Student: What are the two sequences, and what do we know about them?

Tutor: The target is a DUF6894 family protein from Rhizobium, and the binder is a nanobody. Numbering is sequential along each chain, not an antibody scheme.

Target: MLVHFTFNDGNGVQQDGTQSFEDVTAAKREALSALAQSLQEDLRSSGEILGSVAGLDESGQPLFSVTMRVMIDDVSPEKVGQSSP

Starting binder: QVQLQESGGGLVQAGGSLRLSCAASGGFSSLKSLAWFRQAPGKAREFAAGINTVFGFTDYEDSVKGRFTISRDNAKNTMYLQMNSLKPEDTAVYYCAASERFSFRRRRRADFYDYWGKGTQVTVSS

Here is the predicted structure of the unmutated complex.
């Protein structure tokens, strides 16, 4: 089946593409794996990473969305007092 | 061991077109991120276009968007860059690059790519 993917990182960056998968479960699994790998790569360069991948069918109807958020804080008494939860 | 080889460069008049090819050997199916970079004389190497093998995402630097099209043919283990409406400022050595890793945010960085071709010269005359 053809799945159209869109990516959003919360900063207005958006990408899209199309790939074939055996079924929706295979597409979800690949989206989760790739998103996790990308977030791992990106964590080396920043303290907060957000990523969302949506899959759509050929008619543009939503099939799924996978969202990951990771935050790494450099914790100290002074820095903790400045951040909002 | 992945090896990349570009072809299709040359001299073309402004407004013309070229199609670059990048043939990969020794591991094309393991490559998740593919890109074209270019380096004009006296300038840093810069991202031009990219494609990933996972989602089929394409990405273009603003100055080439709408004029360049990146694509791939998995059966031939080849990536292509179709360059239309060429301008003198497109004159550069074009490099094929690849990585076995995937990243949404680092996809435009040269240091993300581990495999590089030797480059092919594109010259656009005014």
């Amino acid at each position: 089946m053809l799945v159209h993917f869109t990516f959003n990182d919360g900063n207005g960056v958006q990408q899209d593409g199309t790939q074939s998968f055996e079924d929706v479960t295979a597409a979800k699994r690949e989206a989760l794996s790739a998103l996790a790998q990308s977030l791992q790569e990106d964590l080396r360069s920043s303290g907060e990473i957000l990523g969302s991948v949506a899959g759509l069918d050929e008619s543009g109807q939503p099939l799924f969305s996978v969202t990951m958020r990771v935050m790494i804080d450099d914790v100290s008494p002074e820095k903790v007092g400045q951040s909002s939860p | 061991q992945v090896q990349l080889q570009e072809s299709g460069g040359g001299l073309v008049q402004a407004g013309g077109s070229l199609r670059l090819s990048c043939a990969a050997s020794g591991g094309f199916s393991s490559l998740k991120s593919l890109a074209w970079f270019r380096q004009a004389p006296g300038k840093a190497r810069e991202f031009a276009a990219g494609i990933n093998t996972v989602f089929g995402f394409t990405d273009y630097e603003d100055s080439v968007k709408g004029r360049f099209t990146i694509s791939r043919d998995n059966a031939k283990n080849t990536m292509y860059l179709q360059m239309n409406s060429l301008k003198p400022e497109d004159t550069a050595v074009y490099y094929c690059a690849a990585s076995e890793r995937f990243s949404f945010r680092r996809r435009r960085r040269a240091d993300f790519y581990d495999y590089w071709g030797k480059g092919t010269q594109v010259t656009v005359s005014s």

Tutor: Structures and binding effects here are all computed estimates, which only experiments could confirm.

Student: Where does the nanobody sit?

Tutor: On a patch built from target strands and helices. Greasy target residues such as F5, F7, A31, A34, L35 and V53 lie beside polar and acidic ones such as Q15, Q19, E30, Q37, E41 and D42. The binder reaches them with CDR2, mainly F55 and F57, and with a long, arginine-rich CDR3, where F102 and F104 meet the greasy part and R101 and R105 form salt bridges with the target's E41 and D9.

Student: Take N52D+R107P. N52, in CDR2, has no steady contact, while R107, in CDR3, hydrogen-bonds to the target's Q15 and rests against it. What happens?

Tutor: The mutant is predicted to be neutral, so the parent stays. D52 still touches nothing steadily, and P107 loses Q15, as expected when a long polar side chain goes. Smaller contacts by F57, R106 and F112 disappear too, so the prediction doesn't seem to lean heavily on them.

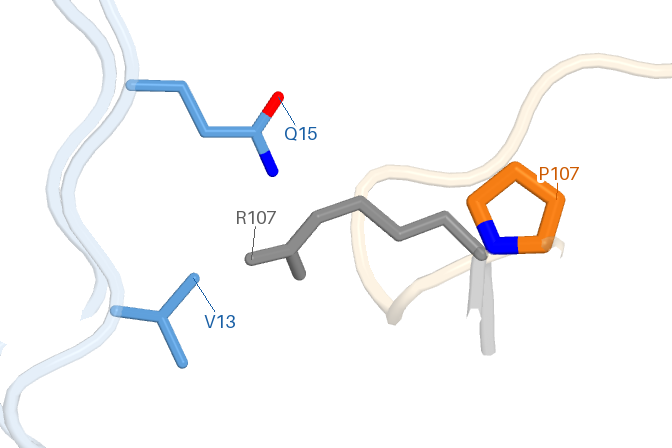
Close-up of R107P, with the old side chain in gray, the new one in orange and the target's V13 and Q15 in blue. Each close-up shows one of several predicted models, with close polar atoms joined by dashes; a bond that most other predictions lack is treated as absent in the text.

Student: Next, D59S+F104D. D59 in CDR2 only grazes the target's Q15. F104 in CDR3 lies against F7, L35, S38 and V53, and its backbone hydrogen-bonds to S38.

Tutor: Predicted binding is weaker, and the parent stays. The model finds no trustworthy placement, so new contacts can't be read. A likely reason is that aspartate puts a negative charge where a greasy ring sat among F7, L35 and V53, though D59S came along too.

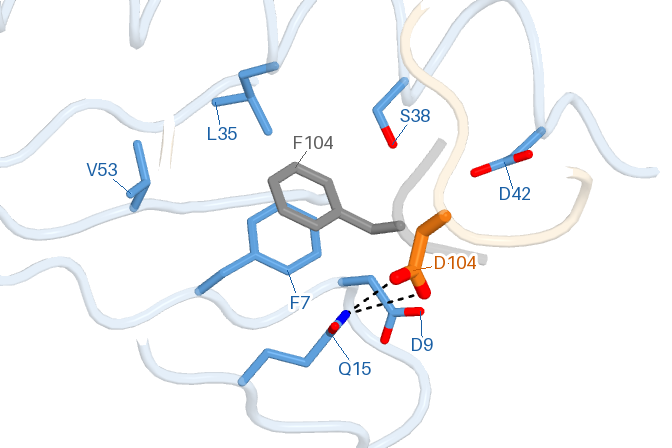
Close-up of F104D with the target's F7, D9, Q15, L35, S38, D42 and V53.

Student: What about L31I+F102Y+R105F? L31 in CDR1 has no steady contact. F102 touches the target's A34 and S38, with a backbone hydrogen bond to Q37, and R105 has its salt bridge with D9 and also touches D42.

Tutor: This mutant is favored by the calculation, and it becomes the parent. Y102 now hydrogen-bonds to the target's E30 and keeps A34, while F105 gives up the acids and settles against F7, S38, L39 and I49. An aromatic ring probably suits that greasy surface better than a charge does, but the three substitutions can't be separated.

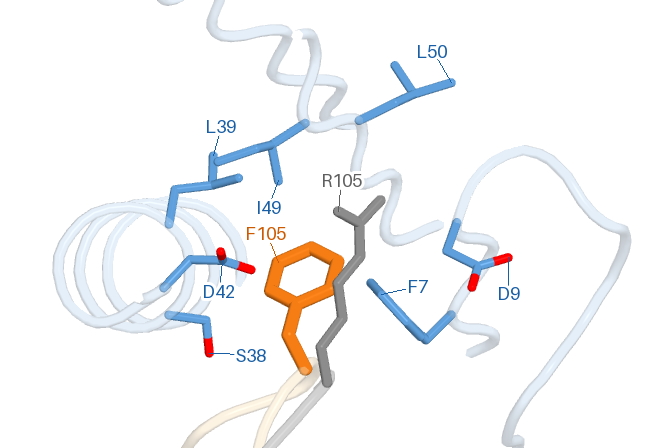
Close-up of R105F with the target's F7, D9, S38, L39, D42, I49 and L50.

Student: On this parent, F55S+R106K. F55 in CDR2 touches the target's F5, E30, A31 and A34 and pairs backbone to backbone with T18. R106 hydrogen-bonds to the backbone of E41.

Tutor: Predicted affinity decreases sharply, so the parent is kept. No reliable pose emerges. Serine is small and polar, so it probably can't replace the ring's greasy contacts; how much R106K adds is unknown.

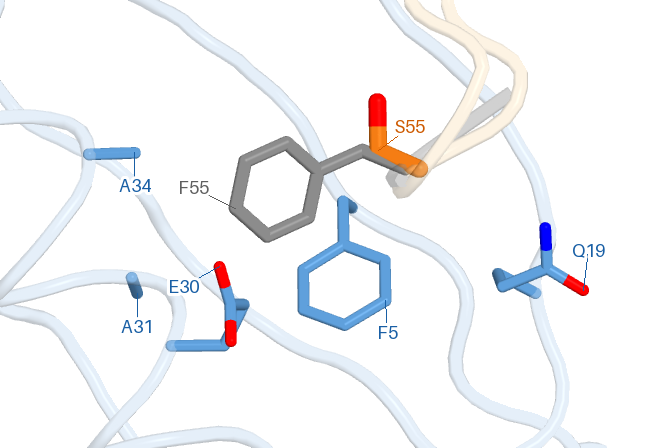
Close-up of F55S, the variant laid onto the parent's pose, with the target's F5, Q19, E30, A31 and A34.

Student: Now S33R+R107K+A110E. S33 in CDR1 and A110 in CDR3 have no steady contact, and R107 rests on the target's Q15.

Tutor: The trio is predicted to destabilize the complex strongly, and the parent stands. Again the pose is too uncertain to show new contacts, and the old ones don't reveal which substitution is to blame.

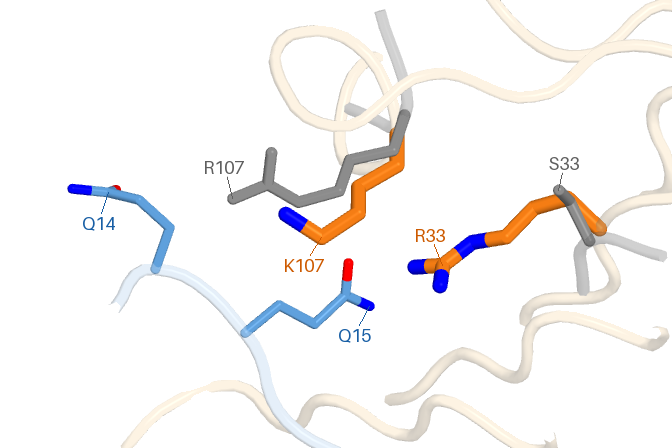
Close-up of S33R and R107K with the target's Q14 and Q15.

Student: Then try S33R+R107K alone, leaving A110 as it is.

Tutor: Predicted binding is stronger than the parent's, so this pair is carried forward. R33 touches nothing steadily, K107 still rests on Q15, and Y102 gains contact with the target's Q37, including a backbone hydrogen bond. Set against the trio, this isolates A110E as the harmful change in that company. The contacts don't say why.

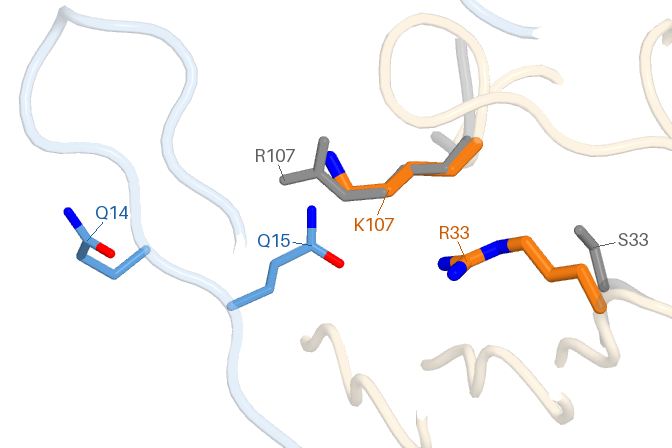
Close-up of S33R and R107K, without A110E, with the target's Q14 and Q15.

Student: How about R101N+Y102G+F105R, all in CDR3? R101 has a salt bridge with the target's E41, Y102 touches E30, A34 and Q37, and F105 lies on F7, S38, L39 and I49.

Tutor: It is disfavored by the calculation, and the parent remains. N101 hydrogen-bonds to E41, G102 keeps only the backbone bond to Q37, and R105 forms a salt bridge with D42. The new polar links probably don't repay the lost aromatic contacts, though no single substitution can be blamed.

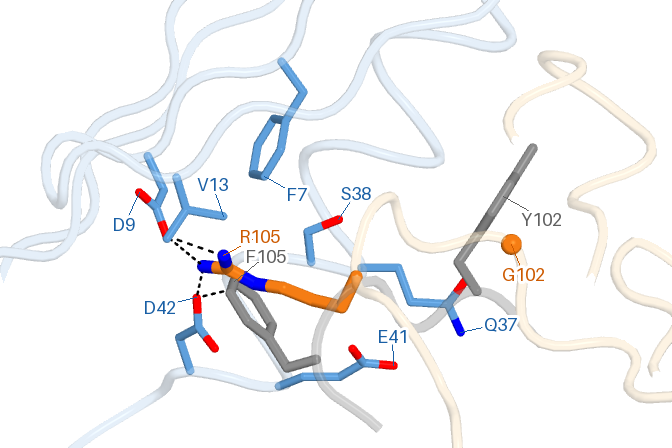
Close-up of Y102G and F105R, the old binder laid onto the new pose, with the target's F7, D9, V13, Q37, S38, E41 and D42.

Student: N52D+R109E next. Neither N52 in CDR2 nor R109 in CDR3 has a steady contact.

Tutor: The pair is predicted to be beneficial, and it becomes the parent. D52 and E109 still touch nothing steadily. Elsewhere, F57 gains the target's G17, F105 gains M68 and F112 gains E41, while Y102 loses its bond to E30 and F104 loses S38. Such mixed shifts don't really explain the gain.

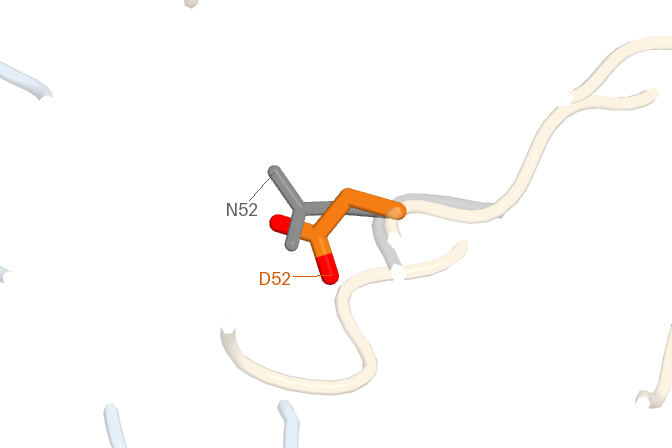
Close-up of N52D, where no target residue is close enough to be drawn.

Student: On that parent, Y102L+F105L. Y102 touches the target's A34 and Q37, with its backbone bond to Q37, and F105 covers F7, S38, I49, L50 and M68.

Tutor: Predicted binding is weaker, so the parent holds. L102 touches A34 and S38, but L105 leaves the greasy patch and meets only D42, partly through a backbone hydrogen bond. Leucine is greasy but lacks a broad aromatic ring, which may be what these positions miss.

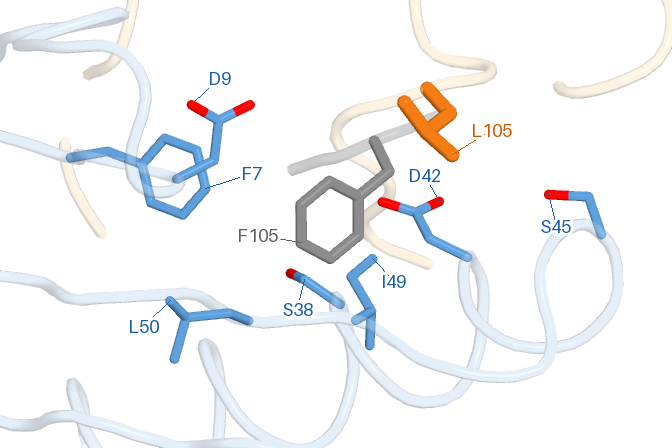
Close-up of F105L with the target's F7, D9, S38, D42, S45, I49 and L50.

Student: And F55K+S103Q+F105R? F55 and F105 have the greasy contacts we've described, and S103 in CDR3 touches the target's S38.

Tutor: Predicted affinity drops by a wide margin, and the parent is unchanged. The pose can't be trusted, so no new contacts can be named. Two rings giving way to positive charges on a largely greasy surface is a plausible cause, with S103Q's share unknown.

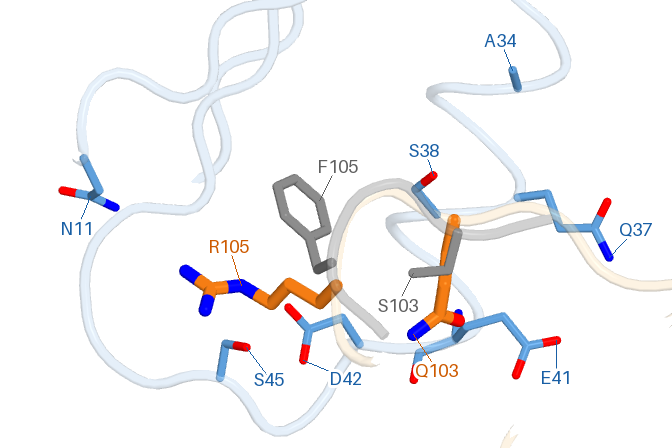
Close-up of S103Q and F105R, the variant laid onto the parent's pose, with the target's N11, A34, Q37, S38, E41, D42 and S45.

Student: T53S+G56S+Y102Q? In CDR2, T53 has a backbone hydrogen bond to the target's Q19 and G56 grazes D16, G17 and T18. Y102 touches A34 and Q37.

Tutor: The mutant is predicted to be deleterious, and the parent stays. S56 gains a hydrogen bond to Q19, but S53 only brushes that residue. Q102 still touches A34 and Q37 without the backbone bond, F55 loses its pairing with T18, and F105 loses M68. Glutamine's lack of a ring may matter, but the trio hides its share.

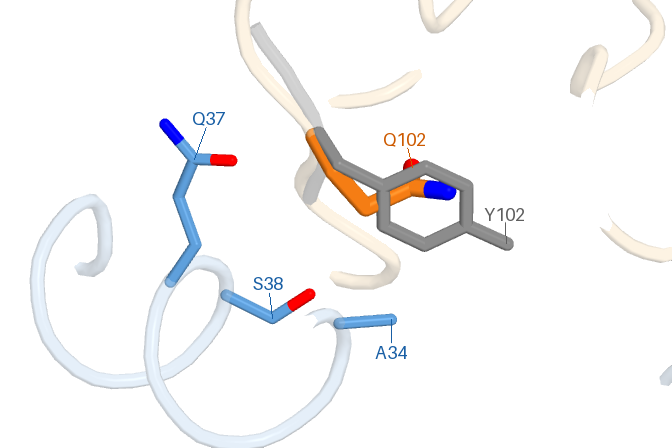
Close-up of Y102Q with the target's A34, Q37 and S38.

Student: What does G56Y+T58H+F105A do? G56 and T58 in CDR2 have only light contact, T58 with the target's Q15 and D16, and F105 fills its greasy patch.

Tutor: It is predicted to destabilize the complex, so the parent is retained. Y56 rests on Q19, H58 still grazes D16, and A105 touches only D42. F104 also loses A34 and V53. Alanine is probably too small to cover what the phenylalanine covered, though the CDR2 changes may contribute.

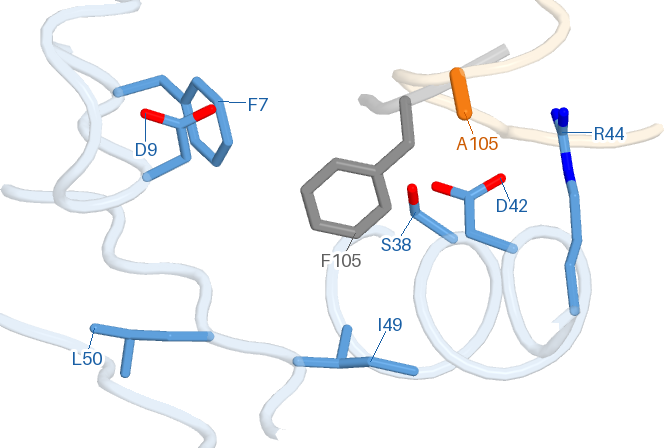
Close-up of F105A with the target's F7, D9, S38, D42, R44, I49 and L50.

Student: G56S+R101K? G56 grazes the target's D16, G17 and T18, and R101 has its salt bridge with E41.

Tutor: The calculation sees practically no change, and the parent stays. S56 hydrogen-bonds to Q19, and K101 still touches E41 without a salt bridge in the model. Backbone bonds from T53 to Q19 and from Y102 to Q37 vanish. Lysine keeps the positive charge beside an acid, which may be why the swap is tolerated.

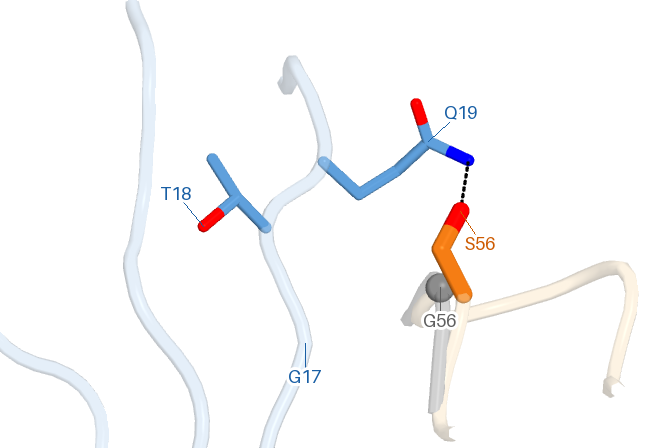
Close-up of G56S with the target's G17, T18 and Q19.

Student: F55W+T58A keeps a ring at 55, touching the target's F5, E30, A31 and A34 in the parent. T58 only grazes Q15 and D16.

Tutor: Even so, predicted binding is far weaker, and the parent remains. No dependable pose appears. Tryptophan is larger than phenylalanine and may not fit, but T58A is changed as well.

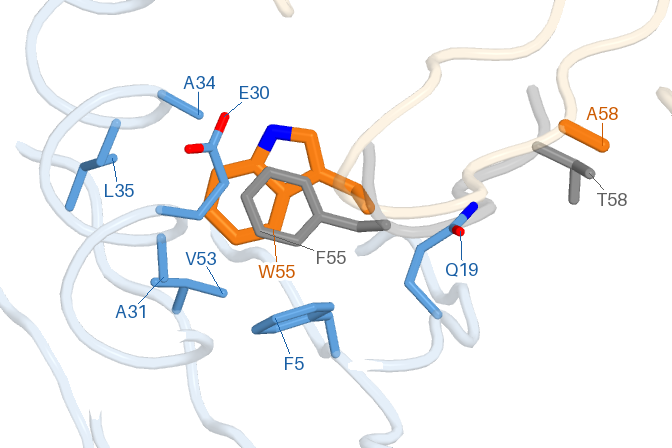
Close-up of F55W and T58A with the target's F5, Q19, E30, A31, A34, L35 and V53.

Student: F55L+F57V, then. F57 in CDR2 touches the target's F5, T6, F7, Q15, D16 and G17.

Tutor: The pair is disfavored by the calculation, and the parent stays. L55 keeps every contact F55 had, including the pairing with T18, but V57 keeps only D16. Valine is smaller and has no ring, which probably costs coverage. K32 gains a hydrogen bond to Q37, while Y102, F105 and K107 each lose a contact.

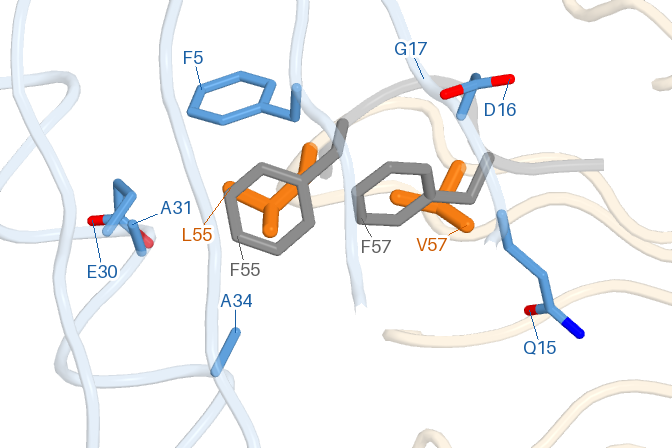
Close-up of F55L and F57V with the target's F5, Q15, D16, G17, E30, A31 and A34.

Student: And V54L+F57Y? V54 in CDR2 rests on the target's E30, and F57 has the contacts you just lost.

Tutor: Predicted affinity falls steeply, and the parent is kept. Yet L54 still rests on E30, Y57 loses only T6, and K32 gains a bond to Q37. The contacts don't explain so large a drop.

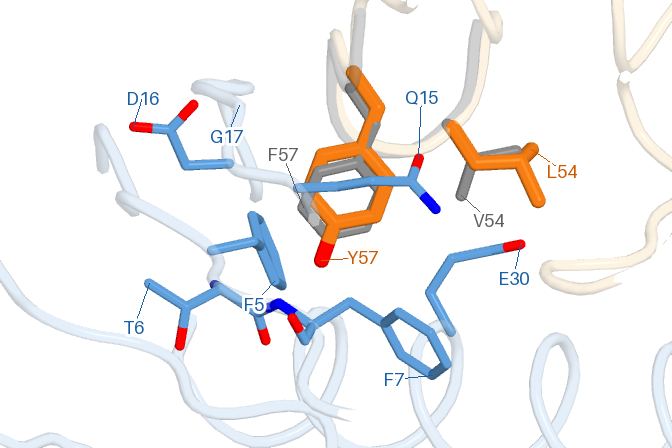
Close-up of V54L and F57Y with the target's F5, T6, F7, Q15, D16, G17 and E30.

Student: So which design comes out best?

Tutor: The parent set by N52D+R109E. It combines L31I, S33R, N52D, F102Y, R105F, R107K and R109E, and its predicted binding is far stronger than the starting design's, with moderate confidence in the modelled interface.

Final binder: QVQLQESGGGLVQAGGSLRLSCAASGGFSSIKRLAWFRQAPGKAREFAAGIDTVFGFTDYEDSVKGRFTISRDNAKNTMYLQMNSLKPEDTAVYYCAASERYSFFRKREADFYDYWGKGTQVTVSS

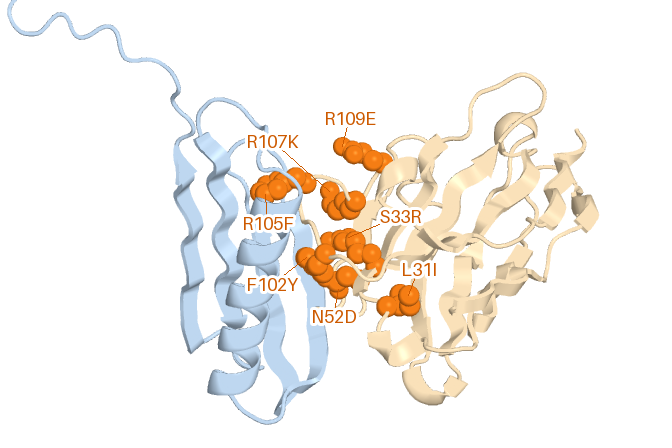
The whole final complex, with the target in pale blue, the binder in pale orange and the side chains that differ from the start as orange spheres.

Student: What does this target want from a binder?

Tutor: The predictions favor aromatic side chains at a few positions. In CDR2, phenylalanine does best at 55, where serine, lysine, tryptophan and leucine all fare worse, and at 57, where valine and tyrosine do. In CDR3, phenylalanine at 105 outdoes arginine, leucine and alanine, and tyrosine at 102 outdoes glycine, leucine and glutamine. F104 belongs to the same greasy contact, though only aspartate was tried there. All these substitutions came in company, so the pattern is suggestive, not proven.

Student: And the charges?

Tutor: A positive side chain at 101 suits the target's E41, with lysine about as good as arginine in its pairing. Position 107, beside Q15, looks forgiving. Avoid polar or charged replacements in the greasy contacts, and avoid A110E, the one harmful change isolated here. S33R+R107K and N52D+R109E are favored as pairs, for reasons the contacts don't show.